# Meeting F54: a nanobody against a bacterial XRE family regulator

The residue to watch on this target is F54, a large aromatic side chain at the end of a helix, where a binder can reach it. Greasy V53 sits beside it, and the acidic residues D21 and E25 lie close by on another helix. A binder here has to satisfy grease and negative charge at once.

The target is an XRE family transcriptional regulator from bacteria, a family that typically binds DNA through a helix-turn-helix domain. The sequence used here may be only one domain of the protein.

Target sequence: MATFGEFLRSERDKKGLNQSDFGQEVGVIMTDLSKIENGRKKFPYSNFQKLAVFLNKDIEKLKNLYVADILVEEAHKYNCSDSVFSVAESQSKYLRNKNVKQGELEL

The binder is a nanobody, a single antibody domain that makes most of its contacts through three loops, CDR1, CDR2 and CDR3. Its residues are numbered straight along the chain.

Starting design: QVQLQESGGGLVQPGGSLRLSCAASGFTVSSYSMRWYRQAPGEEREFVAFIFRKGGITNYADSVKGRFTISRDNGKNTLYLQMNSLKPEDTAVYFCVALLPGATLSWGQGTQVTVSS

Structure prediction before any mutation:
């Protein structure tokens, strides 16, 4: 599995595009795209729809890759073991089940 | 108003060839990246071919590489898909798509391709 920046570089290489042309399509200037691909800057979330359309990728899968970088960064910042991600998964499932029951009542 | 009209579909034997056309109006085909998609009955739309707005850069789904070629004719404002060595698995409705500013996709109506022995 690659970082989000590495994923973008791979998709750009598959299309045969340089950073300037790819950046124009997804709304990011060339120097910013270089930093994003190398993990030094975050891709602007406001441009996520442009990215998904241009890459012809499921926006939910792109969001998961994007947010995964952020989660790993936070976990490393606090020196968590990788078990933190199992805890997060359980918490997410708990909250989804709670919200589904509440949503059904709001009909 | 942007409009895309596909044509050139039909019934063809396995191993045969067809050339699909996509006539564009309301924009110049060389100004935007364009794609071909296809949809078989009961299936989701599937990417087929892409042409970047400049430089002649193209890419293809693995299932069609070496058999299909995407191209443009600037004089006719038309996008093409040359389909060679057709297989029954290529049977689908084929759609022309323009990637417009603002993450907007403009879709054609589709043209049916049937590959049957």
């Amino acid at each position: 599995m690659a970082t989000f920046g590495e994923f973008l570089r791979s998709e750009r290489d598959k299309k045969g595009l340089n950073q300037s042309d790819f950046g124009q399509e997804v709304g990011v200037i060339m120097t910013d795209l270089s930093k994003i691909e190398n993990g030094r800057k975050k891709f602007p979330y406001s441009n996520f729809q442009k990215l998904a359309v241009f890459l012809n990728k499921d926006i939910e899968k792109l969001k998961n890759l994007y947010v995964a970088d952020i989660l790993v960064e936070e976990a490393h910042k606090y020196n968590c073991s990788d078990s933190v991600f199992s805890v997060a998964e359980s918490q997410s499932k708990y909250l989804r089940n709670k919200n589904v029951k509440q949503g059904e009542l709001e009909l | 108003q942007v409009q895309l009209q596909e044509s050139g579909g039909g019934l063809v034997q396995p191993g045969g060839s067809l050339r699909l056309s996509c006539a564009a109006s309301g924009f110049t085909v060389s100004s935007y990246s364009m794609r071909w998609y296809r949809q078989a009955p009961g299936e989701e739309r599937e990417f087929v071919a892409f042409i970047f707005r400049k430089g002649g850069i193209t890419n293809y789904a693995d299932s069609v590489k070496g058999r299909f070629t995407i191209s443009r004719d600037n004089g006719k404002n038309t996008l093409y898909l040359q389909m060679n060595s057709l297989k029954p698995e290529d049977t689908a409705v084929y759609f022309c798509v323009a990637l417009l500013p603002g993450a907007t996709l403009s879709w054609g109506q589709g043209t049916q391709v049937t590959v049957s022995s």

In the starting model, the binder's F50, F52 and L99 all pack against the target's F54. R53 pairs with E25, K54 pairs with D21, and I57 rests on G16 and L17. Nothing here was measured: the structures are predicted, and the effect of each sequence change is inferred from how confident the prediction model is in the resulting interface.

## The acidic edge, where K54 faces D21

What happens if K54→N removes a positive charge from CDR2? The substitution is predicted to diminish binding sharply, so the starting sequence remains the working design. K54 forms a salt bridge with the target's D21. Asparagine is polar but uncharged, so it cannot replace that pairing, which probably accounts for much of the loss. The model no longer settles on a trustworthy placement for the mutant, so its new contacts cannot be read.

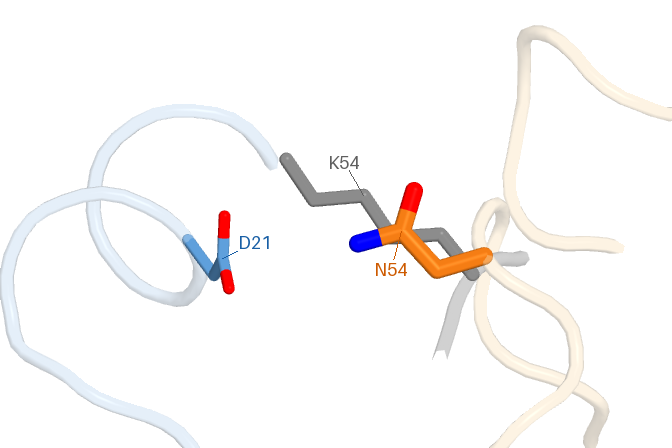
K54→N beside the target's D21, with the old side chain in gray, the new one in orange and the target residue in blue. In every panel, a dashed line is a polar contact in that particular model; a bond that most other predictions lack is treated as absent in the text.

## Around F54, from CDR3 to CDR2

Can L99→V, a trim of one greasy CDR3 side chain to a smaller one, keep its hold on the target? Predicted binding falls steeply, and the working design is unchanged. L99 packs against the target's F54. Valine is just as nonpolar but shorter, so it may fill the space less well. Again the model gives no dependable arrangement to inspect.

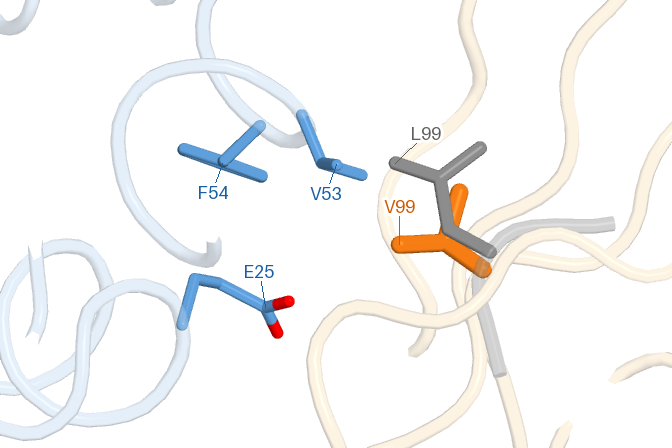
L99→V near the target's E25, V53 and F54.

And if I57→W puts a much larger aromatic side chain in CDR2? This mutant is predicted to boost binding, and it becomes the working design. I57 sat on the target's G16 and L17, whereas W57 packs on K15 and F54. The whole pose shifts as well. S33 gains a hydrogen bond to E25, while R35 and F47 now pack on V53. R35 gives up its hydrogen bonds to the backbone of V53 and F54, but also leaves an unfavorable position near the like-charged K15. Tryptophan's broad aromatic surface plausibly suits F54, though its own share cannot be separated from that of the shift.

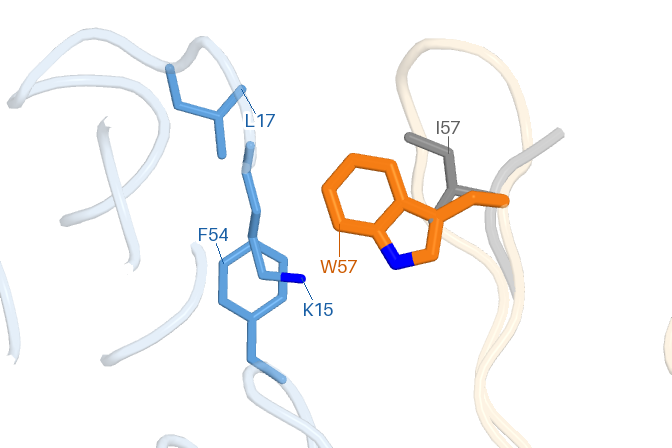
I57→W near the target's K15, L17 and F54, with the old binder laid onto the new pose.

In this new pose L99 packs on the target's E25 and K50 instead of F54. Would L99→I, which keeps both size and greasiness, serve as well? It is predicted to weaken binding severely, and W57 stays in a working design that still carries L99. Isoleucine has as many atoms as leucine but branches closer to the backbone, so shape is the likelier culprit. No reliable pose emerges to confirm it.

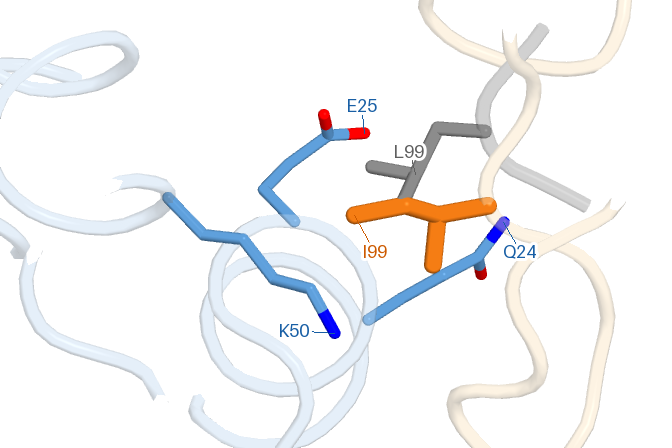
L99→I near the target's Q24, E25 and K50.

## CDR1 beside E25

S33 now makes a hydrogen bond to the target's E25. What does S33→I do there? The predicted effect is a large loss, and the substitution is not carried forward. Isoleucine's side chain is entirely nonpolar and cannot make that hydrogen bond, so it probably leaves the acidic E25 without a partner at this point. The mutant's own placement is too uncertain to describe.

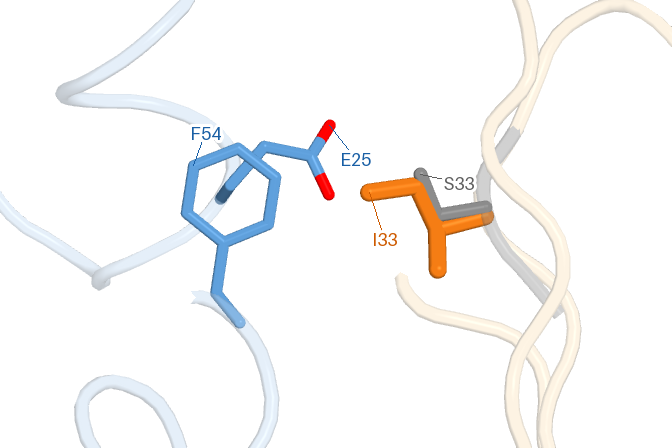
S33→I near the target's E25 and F54, with the mutant laid onto the earlier design's pose.

## The CDR3 loop over Q24 and K50

A103 is a small residue packing on the target's K50. Does A103→I, with more greasy bulk, improve on it? Binding is predicted to drop drastically, and alanine stays. Whatever isoleucine might have reached, the model does not commit to a pose that shows it. One cautious inference is that this branched side chain fits poorly here; the contacts themselves do not explain the result.

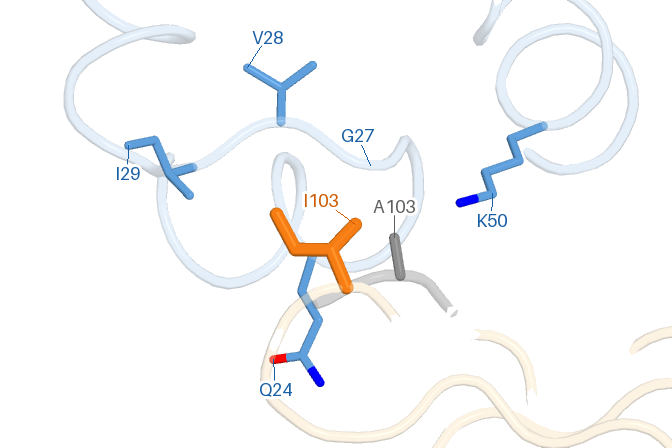
A103→I near the target's Q24, G27, V28, I29 and K50.

What about L100→S, which trades a greasy side chain for a small polar one? Here too the mutant is computed to be far weaker, and the working design keeps L100. The backbone of L100 hydrogen-bonds to the target's Q24, and so does the backbone of G102. Both bonds vanish in the mutant. Since the lost contacts belong to the backbone rather than to the side chain that changed, leucine's greasy bulk may help hold the loop in place.

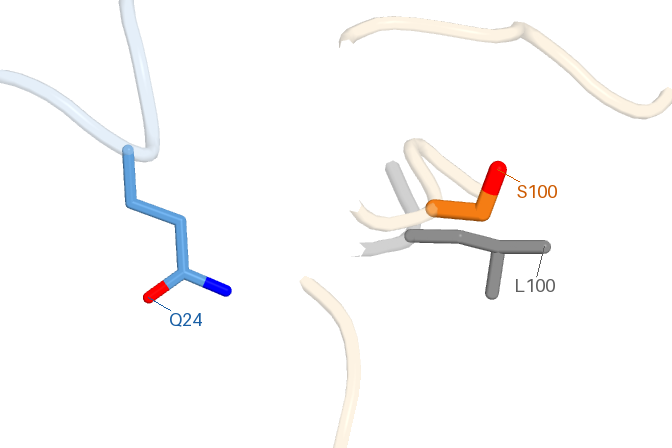
L100→S near the target's Q24.

Could L99→W do at position 99 what a large aromatic might, covering more of the target? The model predicts a severe loss, and L99 is retained. Leucine's contacts with E25 and K50 are replaced by no arrangement the model trusts. Tryptophan is far bulkier, and probably too big for the space leucine occupies.

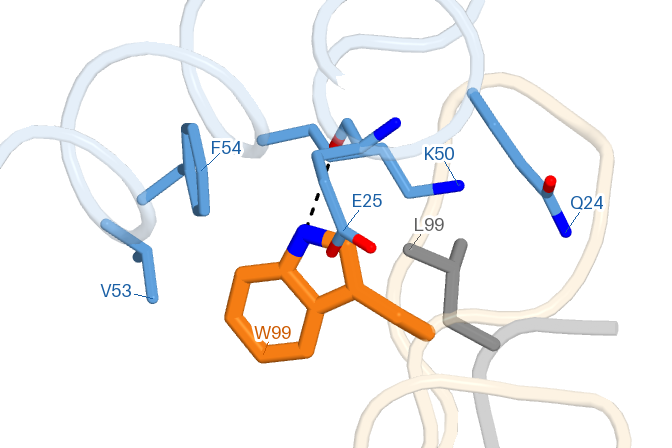
L99→W near the target's Q24, E25, K50, V53 and F54.

Now A103→F: does a flat aromatic ring behave differently from isoleucine at this spot? It is predicted to boost binding, and F103 joins W57 in the working design. Where alanine touched only K50, phenylalanine packs on the target's Q24, G27, V28 and I29, and its backbone hydrogen-bonds to K50. The price is the packing of L99 on K50 and the backbone hydrogen bond from G102 to Q24. A ring large enough to reach the greasy V28 and I29 is a reasonable explanation for the gain.

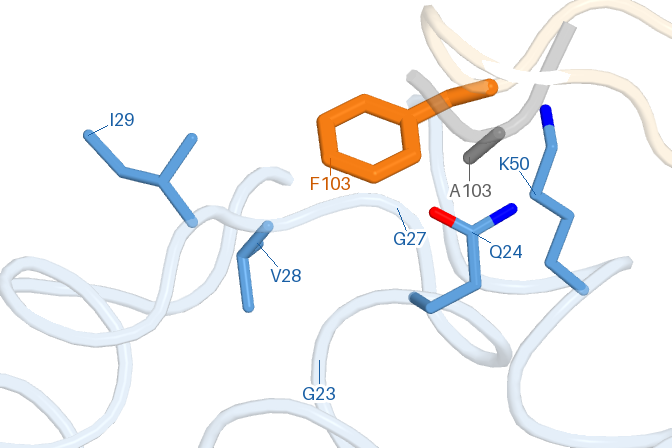
A103→F near the target's G23, Q24, G27, V28, I29 and K50.

## CDR2 and CDR3 around E25

F52 lies against the target's L17, E25 and F54. Does F52→Y, which adds a hydroxyl to the same ring, matter? Binding is predicted to stay about level, so the substitution is not adopted. Y52 keeps all three contacts, which fits the idea that the aromatic ring does the work. Elsewhere L99 regains its packing on K50, while K54 no longer packs on D21.

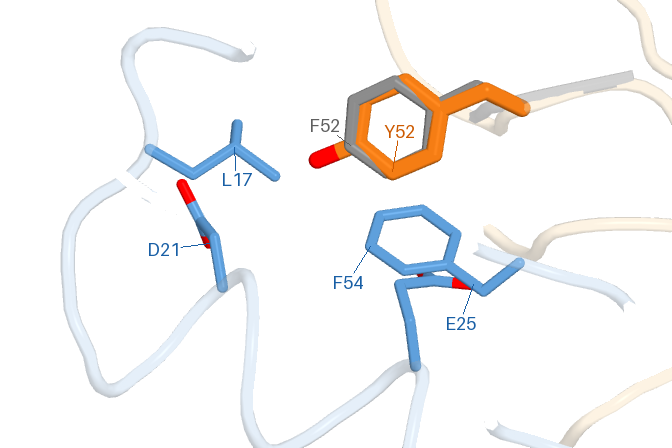
F52→Y near the target's L17, D21, E25 and F54.

With F103 in place, does L99→I fare any differently from before? The prediction is again a steep decline, and leucine stays. This time there is a pose to look at: L99 packs on the target's E25, while I99 only grazes Q24, E25 and K50. That agrees with the earlier inference that the shape of the side chain, not just its greasiness, counts here.

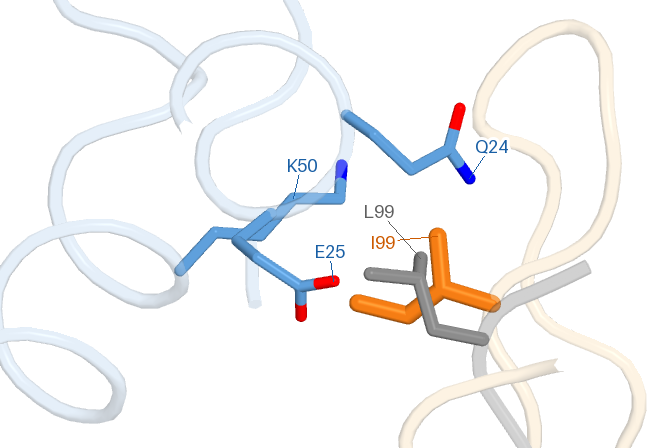
L99→I, in the design carrying F103, near the target's Q24, E25 and K50.

## CDR1 and the greasy center

Y32 has no lasting contact with the target. Can Y32→L make any difference? It is predicted to boost binding, and L32 enters the working design beside W57 and F103. Leucine does not touch the target steadily either. The only recorded change is that L99 packs on K50 again. Any benefit is therefore likely to be indirect, perhaps through the binder's own packing, but the contacts do not settle it.

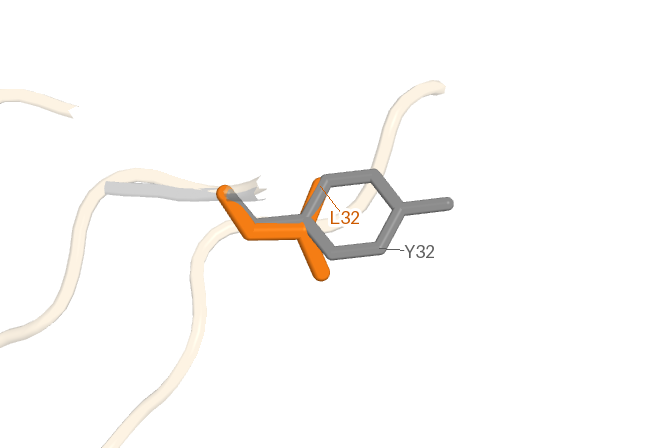
Y32→L, with no target residue close enough to be drawn.

Is the ring at position 52 needed, or will F52→L supply enough grease? The mutant is expected to bind much more weakly, and F52 remains. Phenylalanine packs on the target's L17, E25 and F54; for leucine the model finds no placement it can stand behind. Leucine is greasy but smaller and not aromatic. Alongside the steady result for tyrosine, this suggests that the ring is what matters.

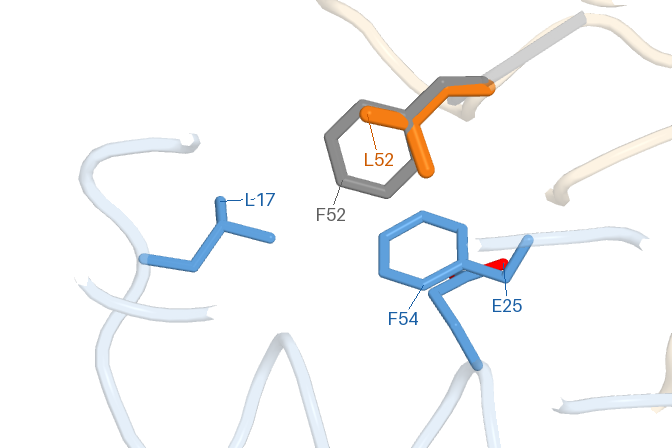
F52→L near the target's L17, E25 and F54, with the mutant laid onto the earlier design's pose.

What if R35→W swaps a long charged side chain for a bulky aromatic one against V53? Predicted binding suffers a large loss, and arginine is kept. R35 packs on the target's V53, but W35 only skims it, and L99 loses its packing on K50. Tryptophan's rigid bulk may simply not fit where the more flexible arginine does.

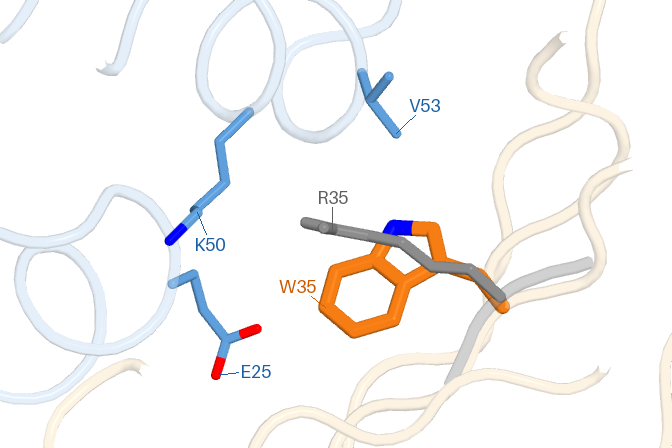
R35→W near the target's E25, K50 and V53.

## The edges, at Q24 and N56

Does L100→F, greasy like leucine but larger, disturb the CDR3 loop? Hardly: predicted binding is about the same, and the working design keeps leucine. The backbone hydrogen bond to the target's Q24 survives. Since serine lost that bond and phenylalanine keeps it, a greasy side chain seems to be what the loop requires here.

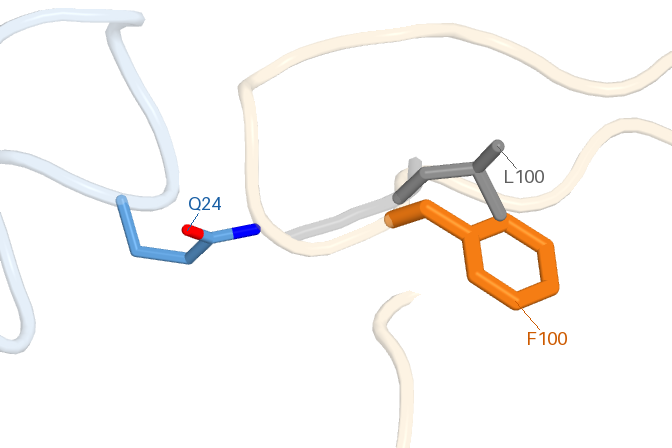
L100→F near the target's Q24.

N59, in CDR2, hydrogen-bonds to the backbone of the target's V53 and F54 and packs on N56. How does N59→I change matters? It is predicted to diminish binding, clearly though not drastically, and asparagine stays. I59 packs on F54 and N56, but it has no polar group with which to make the hydrogen bonds. R35 also loses its packing on V53. Extra grease seems a poor exchange for the lost polar contacts.

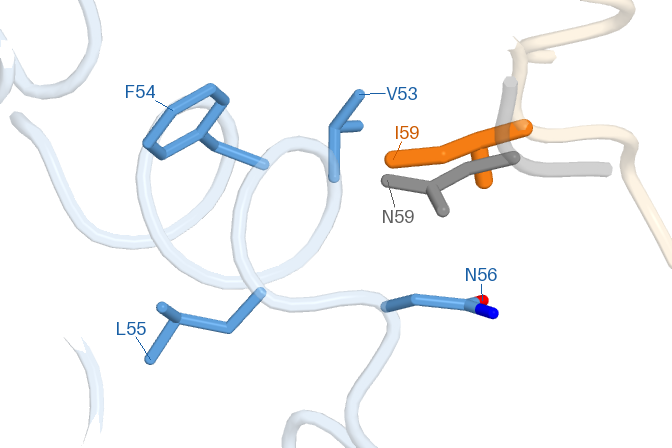
N59→I near the target's V53, F54, L55 and N56.

## Position 99, between E25 and K50

Would L99→Y, with an aromatic ring and a polar tip, be a good compromise? The computed result is a severe loss, so leucine holds its place. The contacts do not explain why: Y99 still packs on the target's E25 and K50, and even adds a hydrogen bond to the backbone of Q24. Perhaps the larger side chain strains its surroundings, but nothing listed shows it.

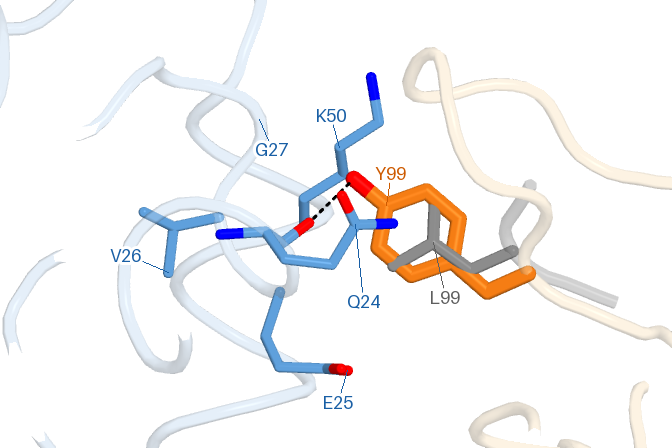
L99→Y near the target's Q24, E25, V26, G27 and K50.

And if L99→G takes the side chain away altogether? Binding is predicted to diminish, and L99 stays in the working design. Glycine makes no steady contact with the target, and R35 loses its packing on V53. With no side chain, the grip on E25 and K50 disappears, a likely reason for the loss. Oddly, the drop is smaller than for the bulkier replacements, which may mean that a poorly fitting side chain costs more than a missing one.

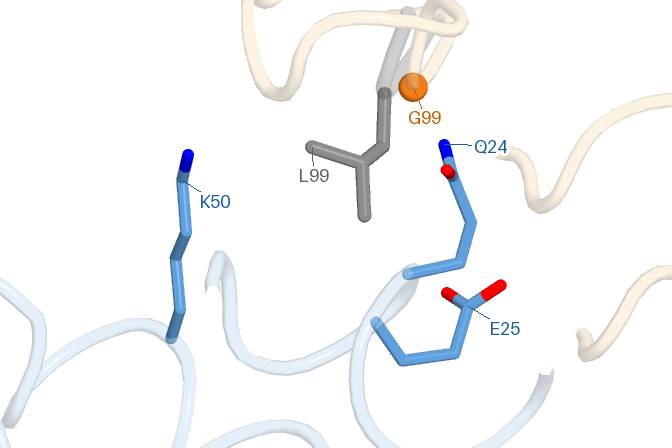
L99→G near the target's Q24, E25 and K50.

The best design overall is therefore the starting sequence with I57→W, A103→F and Y32→L. It is predicted to be far better than the start, although confidence in its modelled interface is only moderate.

Final design: QVQLQESGGGLVQPGGSLRLSCAASGFTVSSLSMRWYRQAPGEEREFVAFIFRKGGWTNYADSVKGRFTISRDNGKNTLYLQMNSLKPEDTAVYFCVALLPGFTLSWGQGTQVTVSS

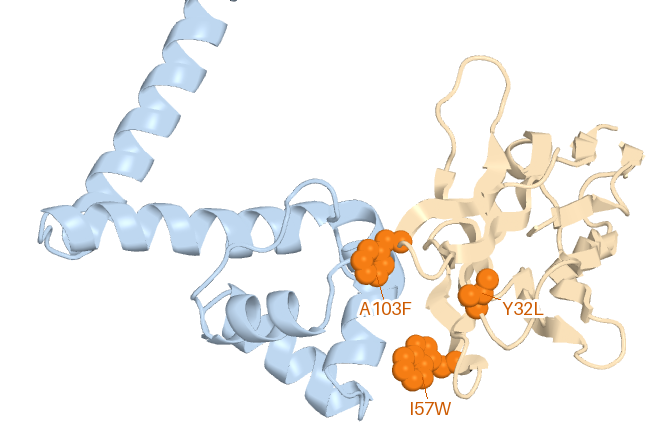
The whole final complex, with the target in pale blue, the binder in pale orange and the side chains that differ from the start as orange spheres.

## What this target wants from a binder

The predictions favor a greasy, partly aromatic center flanked by positive charge. Near F54, they favor an aromatic ring at position 52, where phenylalanine and tyrosine score alike and leucine does not, and tryptophan at 57, with the caution that the whole pose moved when it arrived. Position 103 favors phenylalanine, which reaches V28 and I29, over alanine or isoleucine.

Position 99 is the most exacting. Leucine is preferred to every alternative tried, whether smaller, larger or merely branched differently, and the contacts explain that only in part. Its neighbor at 100 appears to need a greasy side chain, leucine or phenylalanine, to keep the loop's backbone bonded to Q24.

Toward the acidic residues, the predictions favor lysine at 54 for D21 and a small polar serine at 33 for E25. R53 also pairs with both acids in the final model, though it was never varied. Asparagine at 59 is favored for its hydrogen bonds to the backbone of V53 and F54, and arginine at 35 over tryptophan. Leucine at 32 helps for reasons the contacts leave open.

What to avoid follows from this: removing the charge opposite D21, putting purely greasy side chains where E25 or the V53 and F54 backbone offers a hydrogen bond, and assuming that more bulk means more binding. In these predictions a large aromatic side chain helps at 57 and 103 but hurts at 35 and 99.